User: How can a small helical protein grip a stretch of β-sheet where hydrophobic side chains lie among charged and polar ones? The target is a VOC family protein from Streptosporangiales, and the minibinder has 63 residues, with two helices joined by a loop.

Target: MAILGWAHVTLTVTDHDRSVGWYEQVLGFEPTATQHRPSWVRTLCMHRDGSAILVLQQHLPGAVERFDERRPGLDHLALGVATRTELEEWQERLAELEEWQERLAELGVDYSPIADAGRGGLALSFRDPDGIALELFHRPQNAYEGD

Starting design: GLSKAEQIAALRREWKKRNAELLGRYERQAAEEGDEGSTAEIEPFHRLYQEYMRAVQAVREEQ

The predicted pose of the binder on its target:
Amino acid sequence: MAILGWAHVTLTVTDHDRSVGWYEQVLGFEPTATQHRPSWVRTLCMHRDGSAILVLQQHLPGAVERFDERRPGLDHLALGVATRTELEEWQERLAELEEWQERLAELGVDYSPIADAGRGGLALSFRDPDGIALELFHRPQNAYEGD
Amino acid sequence: GLSKAEQIAALRREWKKRNAELLGRYERQAAEEGDEGSTAEIEPFHRLYQEYMRAVQAVREEQ
């Protein structure tokens, strides 16, 4: 019996409309279906290259707490990136968005520069609007330090 | 014939139509039954989106 991988991930968020917009604008997760129930609303978000599903769910009534990785549960969510060049392009995009947030009061992101994740891996860490810890991760296939 | 952009726009319209129909079906069921978040209501949307994206990719790769 085999597991085929992750079918989807569902994240609890405090402001459904804000998070749907943020994940679409920042990471390219297109909202495709919004489902309403008495105790929650959620949107199914498909990455525009078809590679991943993310579900963003707000409970009603819901928590107003920020994410805290020290609580038992999710520590962070990592998304794979194929090349170091693409990871650097992502870093440039996040830096641009952070600058716009500061200057124009527009949607942005808190991020850390690309860091060594051990064994040649590279990680670009950042937070969603609720503080959920996110990571874009790349590990070179054939080189100790790169593509 | 249709340009690639016109073909892709038509594929997107068809996907949106099918997606909205599927969503309407599940939302009507939930309103009648009070359904509390079934994972079965996620995968059919994923399959429909993948079908659409495969069709878009095929158009992009045409000569």

Advisor: It has to cover the nonpolar surface while finding partners for the polar groups around it. All structures and effects here are computed predictions, with no experiment to confirm them.

User: What does R12L+L23Y+E27I+A30V do to the starting design?

Advisor: The predicted effect is strongly negative. Originally, binder Arg12 and Glu27 form salt bridges with target Glu30 and Arg37, while Leu23 and Ala30 rest on target Ala33 and Arg37. The variant has no reliable placement, so lost charge pairing and added bulk are only possible causes.

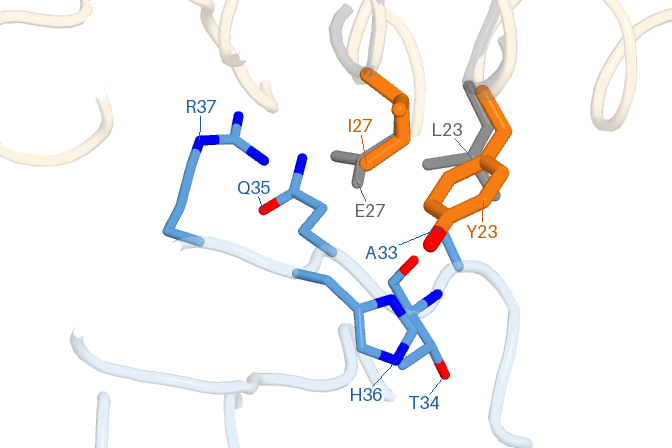
L23Y and E27I are overlaid on the earlier pose near target Ala33, Gln35 and Arg37, with old side chains gray, new ones orange and target residues blue. Throughout, dashed lines are the polar contacts of just the one model drawn; some don't hold up in repeat predictions, and the text doesn't count them.

User: And E43P+F45A?

Advisor: This has a negative predicted effect. Binder Phe45 covers target Ala33 and Leu44, whereas alanine only grazes target Leu44 and Met46. Binder Glu43 has little contact to lose, but proline may distort the second helix, so either mutation could be responsible.

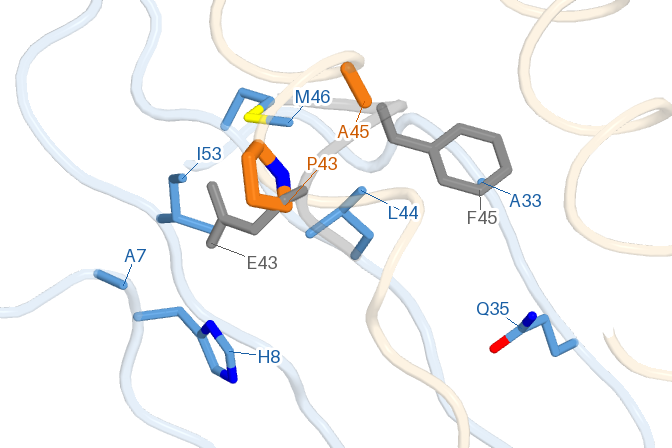
F45A and E43P are shown with target His8, Ala33, Leu44 and Met46.

User: What about E41F+H46F?

Advisor: The predicted effect is neutral, and the starting design stays. Binder Phe41 trades a salt bridge with target Arg37 for packing against target Gln35, Arg42 and Leu44. Binder Phe46, like the histidine, covers target Met46 and Ile53. Gains and losses may cancel.

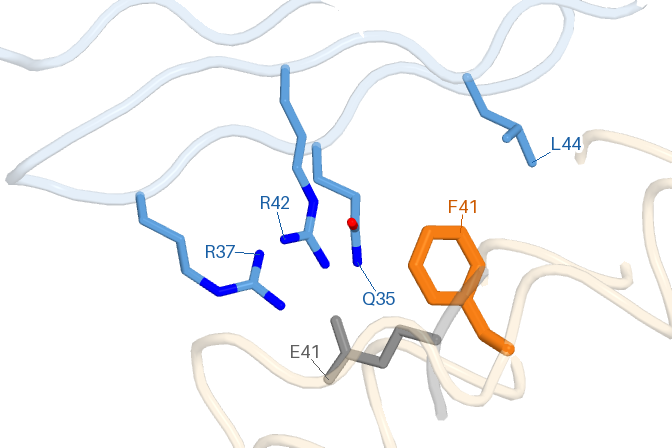
E41F is shown among target Gln35, Arg37, Arg42 and Leu44.

User: How does R12Y+D35S+S38I+E43D fare?

Advisor: Its predicted effect is negative by a wide margin. In the starting loop, binder Asp35 and Ser38 make backbone hydrogen bonds with target Arg37 and Arg42. A branched isoleucine might disturb that loop, but the variant's position is too uncertain to single out a mutation.

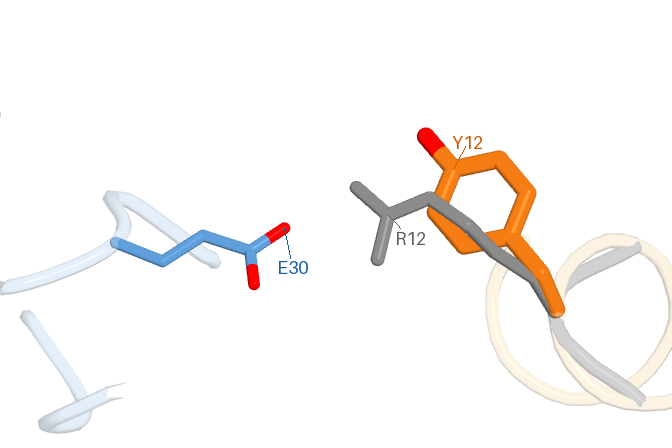
R12Y is overlaid on the earlier pose beside target Glu30.

User: What happens with D35F+F45Y+H46W+Y49R?

Advisor: A large negative effect is predicted. Binder Phe45, His46 and Tyr49 together cover target Leu44, Met46 and Ile53. Larger rings and a new charge may fit this nonpolar patch poorly, though no dependable complex emerges to show it.

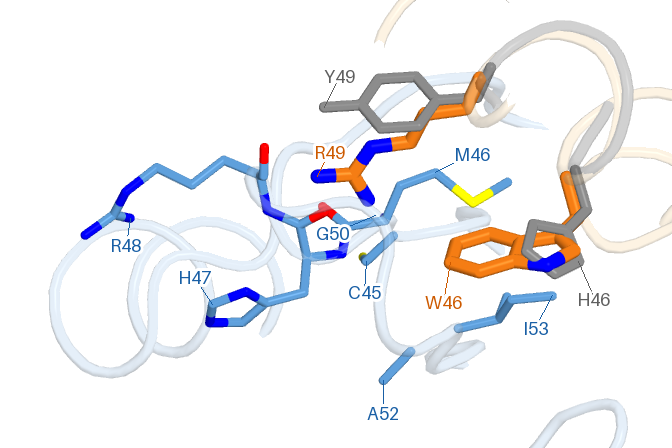
Y49R and H46W are overlaid on the earlier pose near target Met46, Arg48 and Ile53.

User: And R12Q+D35S?

Advisor: The prediction is essentially unchanged, so neither mutation is kept. Binder Gln12 loses the salt bridge to target Glu30, and Ser35 only brushes target Arg37. Meanwhile, binder Glu36 gains a backbone hydrogen bond with target Trp40, and Ile42 reaches target Val55. Both original side chains therefore seem replaceable.

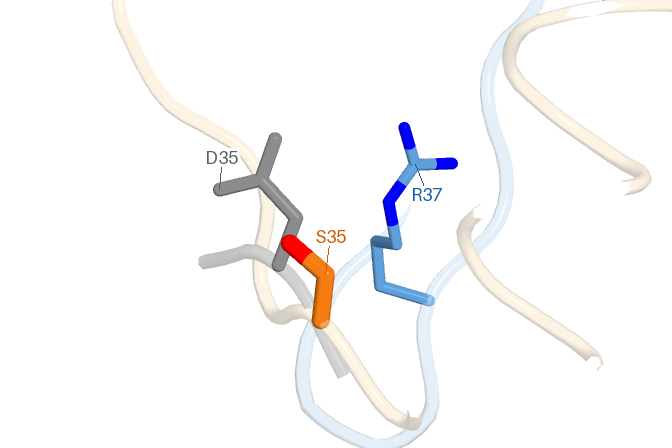
D35S is shown beside target Arg37.

User: What does Y26P+E43Q do?

Advisor: The predicted effect is sharply negative. Binder Tyr26 and Glu43 hardly meet the target, so their contacts do not explain why the variant lacks a settled position. Proline, which cannot donate a backbone hydrogen bond, may disrupt the first helix.

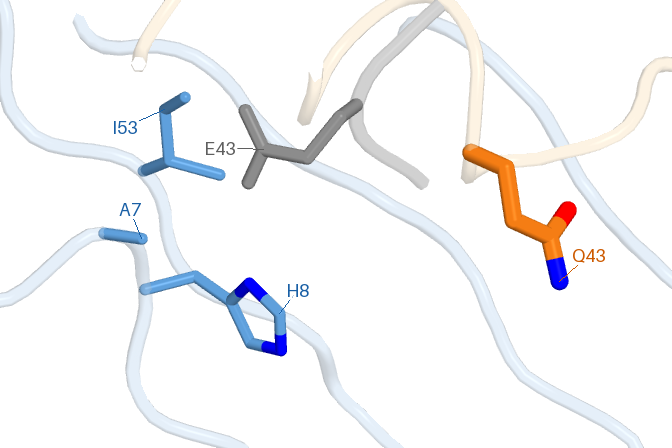
E43Q is shown near target Ala7, His8 and Ile53.

User: How about H46M+Y49L?

Advisor: This pair is strongly negative in the prediction. Binder His46 lies against target Met46 and Ile53, while Tyr49 hydrogen-bonds to target Glu30 and covers target Thr32, Met46 and Gly50. Leucine has neither the hydroxyl nor the reach of tyrosine, a plausible cause, although the new contacts are uncertain and H46M may contribute.

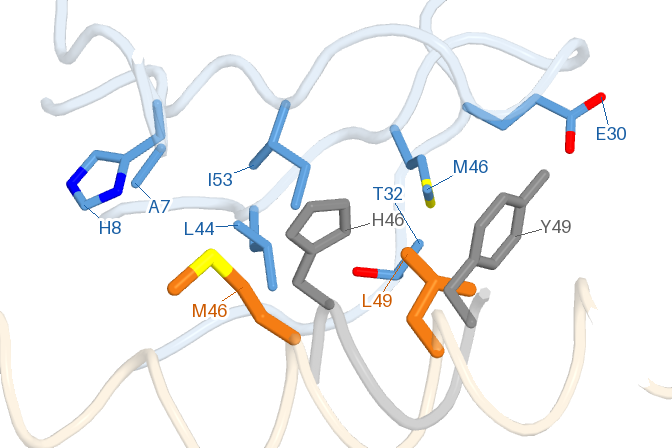
Y49L and H46M are shown with target Glu30, Thr32, Met46 and Ile53.

User: And G37W+F45W?

Advisor: Again the predicted effect is large and negative. Binder Gly37 skims target Trp40 and Arg42, and Phe45 already fills the space over target Ala33 and Leu44. Tryptophan could strain the loop or crowd the sheet, and there is no trustworthy arrangement to distinguish these.

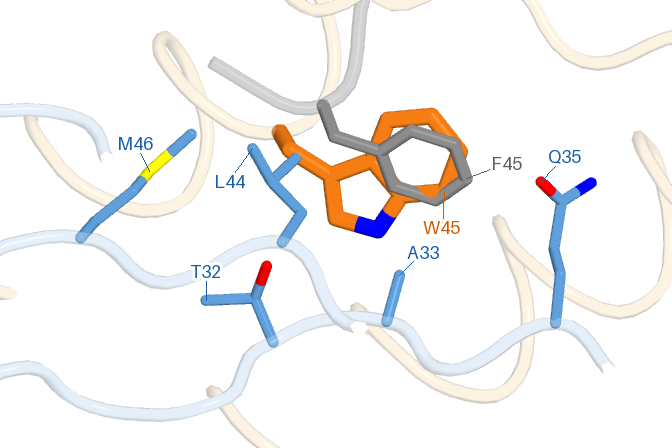
F45W is shown against target Thr32, Ala33, Leu44 and Met46.

User: What comes of L23R+E27P+E36Y+I42V?

Advisor: A strongly negative effect is predicted. Proline enters the first helix and removes binder Glu27's salt bridge with target Arg37, while valine shortens the side chain facing target His8, Arg42 and Leu44. Helix damage is a reasonable guess, but the variant cannot be placed reliably.

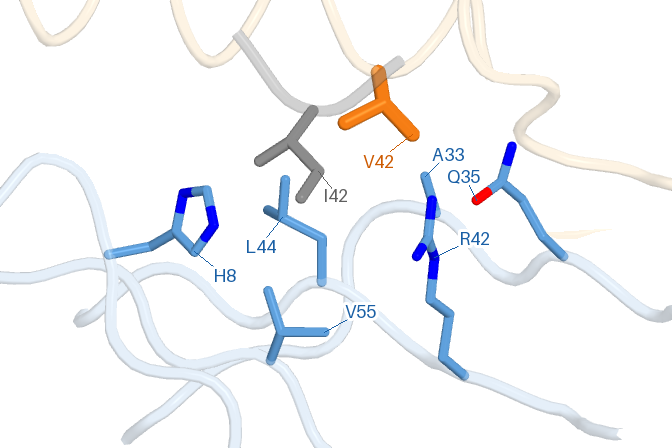
I42V is shown among target His8, Arg42, Leu44 and Val55.

User: What about R12K+E36Q+E43D+F45N?

Advisor: The predicted effect is heavily negative. Three mutations are fairly conservative, whereas F45N puts a polar amide where the binder's ring covers target Ala33 and Leu44. That makes it the chemical suspect, though the new contacts cannot be established.

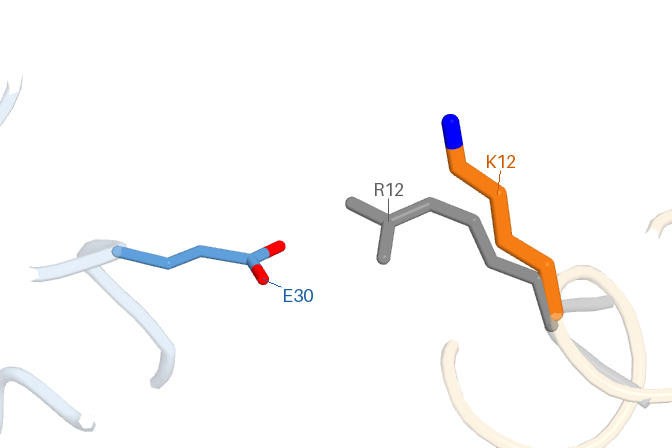
R12K is overlaid on the earlier pose beside target Glu30.

User: And E36W+I42R?

Advisor: Here too the predicted effect is very negative, with no clear docking position. Binder Glu36 originally hydrogen-bonds to target Ser39, and Ile42 nestles against target His8, Arg42 and Leu44. An arginine there would bring positive charge beside the target's own arginine, which is probably unfavorable.

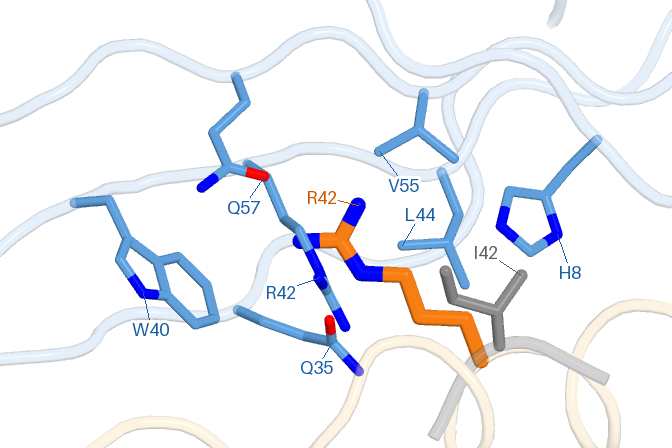
I42R is overlaid on the earlier pose near target His8, Arg42, Leu44 and Val55.

User: What does I42W+F45V+H46N+M53R do?

Advisor: The predicted effect is positive, making this the best design so far. Binder Met53 scarcely reaches target Arg48, but Arg53 lies along it and hydrogen-bonds to its backbone. Binder Trp42 adds target Val55 to the isoleucine's partners, while the smaller Val45 and Asn46 touch target Thr32 and Met46, respectively. The added reach may offset the loss of two rings, but all four mutations carry forward without individual credit.

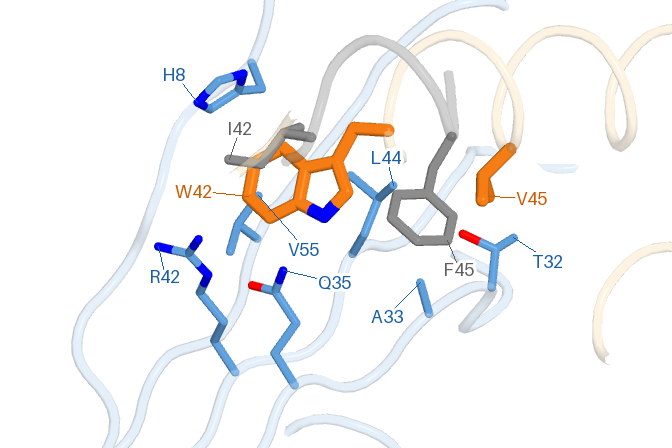
I42W and F45V are shown with target His8, Thr32, Leu44 and Val55.

User: On that background, what does E41M+W42I do?

Advisor: It has a positive predicted effect, and both mutations are kept. Binder Met41 gives up glutamate's hydrogen bond to target Gln35 and settles against target Leu44. The restored Ile42 contacts target His8, Leu44 and Ile53, leaving tryptophan's contacts with target Arg42 and Val55 behind. Two aliphatic side chains may suit this hydrophobic patch better.

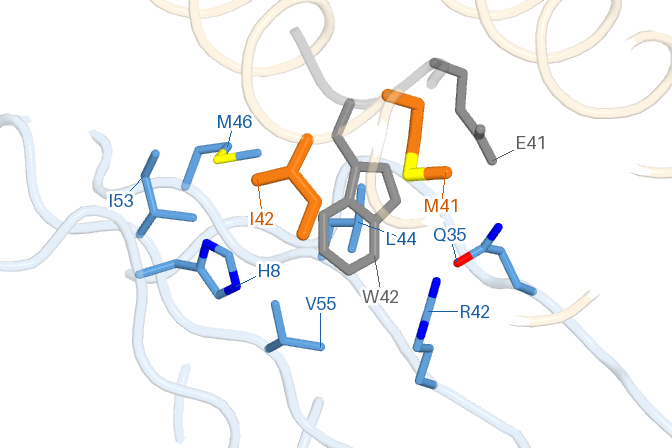
W42I and E41M are shown with target His8, Gln35, Leu44 and Ile53.

User: How about E21A+L23V?

Advisor: The effect is predicted to be positive, and this becomes the best design so far. Binder position 21 makes no lasting target contact either way, and Val23 rests on target Ala33 as leucine does. The contacts do not explain the gain, although alanine's preference for helices could contribute.

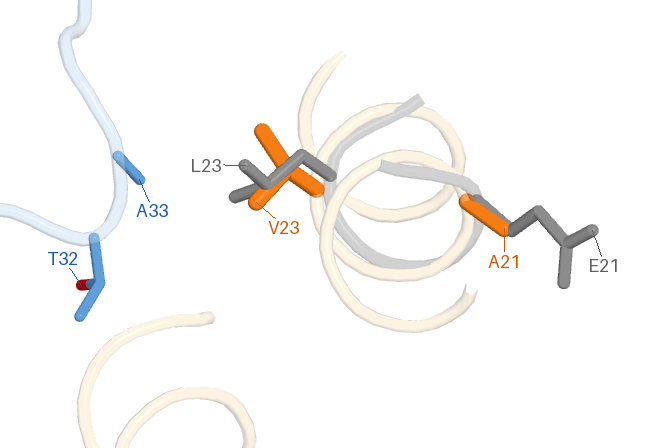
L23V and E21A are shown with target Thr32 and Ala33.

User: And E27Q+G37L?

Advisor: A large negative effect is predicted. Binder Glu27 hydrogen-bonds to target Gln35 and pairs with target Arg37, whereas neutral Gln27 bonds to the backbone of target Thr34. Binder Leu37 loses glycine's backbone hydrogen bond with target Arg42, and neighboring Glu36 lets go of target Arg37. Both the charge and the loop shape may matter.

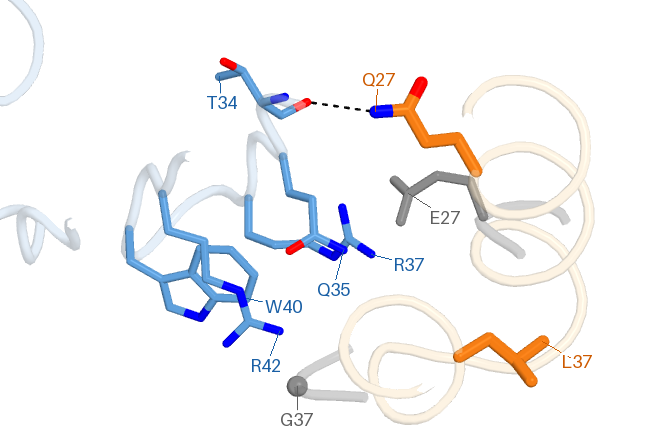
E27Q and G37L are shown with target Thr34, Gln35, Arg37 and Arg42.

User: What happens with V23L+R53M?

Advisor: The predicted effect is strongly negative. Binder position 23 keeps its contact with target Ala33. Met53, however, only grazes target Arg48, losing arginine's packing and hydrogen bond there and its salt bridge with target Asp49. This points to binder Arg53 as important, though the variant does not isolate it.

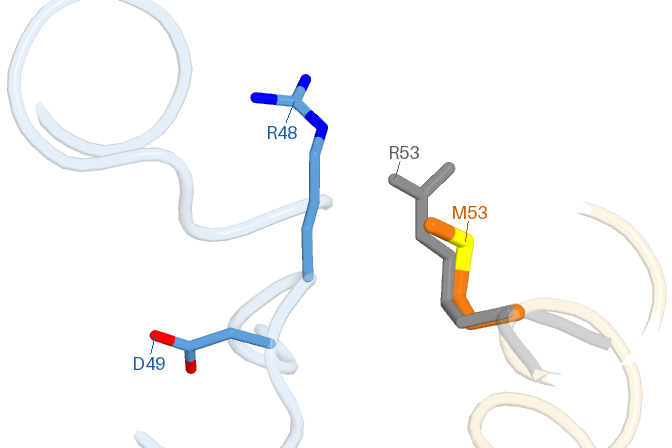
R53M is shown beside target Arg48 and Asp49.

User: What about R12Y+M41Y?

Advisor: Its predicted effect is negative. Binder Tyr41 keeps methionine's contacts with target Gln35 and Leu44, adding packing on target Ala33 and a hydrogen bond to Gln35. But binder Tyr12 loses the salt bridge to target Glu30, and binder Gln50 loses its bond to the backbone of target His47. Since R12Q+D35S tolerates losing that bridge, its loss alone may not explain the result.

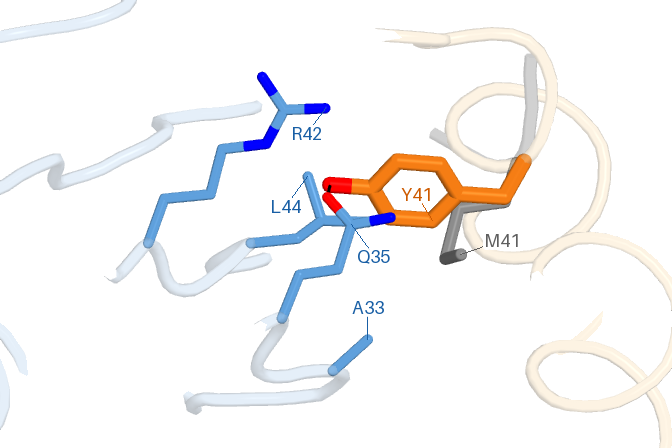
M41Y is shown among target Ala33, Gln35, Arg42 and Leu44.

User: Which design is best overall, and what does this target want from a binder?

Advisor: The best carries E21A+L23V+E41M+F45V+H46N+M53R. Their combined predicted effect is strongly positive relative to the start, and the interface is modelled with confidence.

Final design: GLSKAEQIAALRREWKKRNAALVGRYERQAAEEGDEGSTAMIEPVNRLYQEYRRAVQAVREEQ

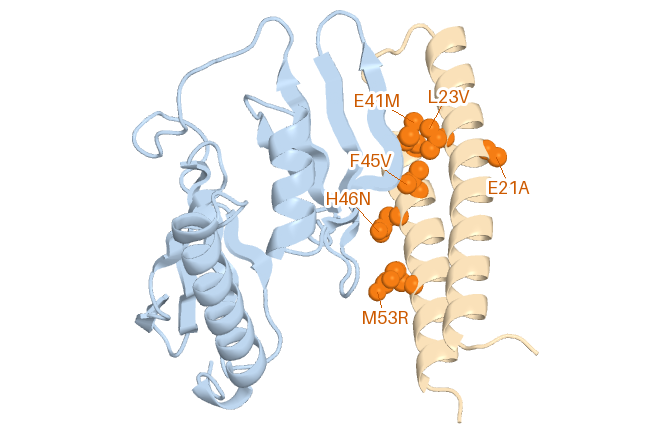
The final complex is shown with the target pale blue, the binder pale orange and side chains that differ from the start as orange spheres.

At the center, the predictions favor moderately sized nonpolar side chains at binder positions 41, 42 and 45, which together cover target Leu44, Met46 and Ile53, with Asn46 packed alongside. Further along that helix, they favor Tyr49, whose ring covers target Thr32 and Met46 and which hydrogen-bonds to target Glu30, and a long, positive Arg53 for target Arg48 and Asp49. Binder Gln50 adds hydrogen bonds to the nearby target backbone.

On the first helix, they favor a compact Val23 over target Ala33 and an acidic Glu27 facing target Arg37, with binder Trp15 and Asn19 holding target Thr32. In the binder's loop, they favor keeping the small Gly37 and Ser38, which make backbone hydrogen bonds with target Arg42.

Because mutations always come in groups here, the warnings are inferences. The predictions favor avoiding proline within the helices, bulk at binder positions 37 and 38, charge at 42, and polar or oversized residues at 45, while keeping the polar contacts of 27, 49 and 53 around the hydrophobic center.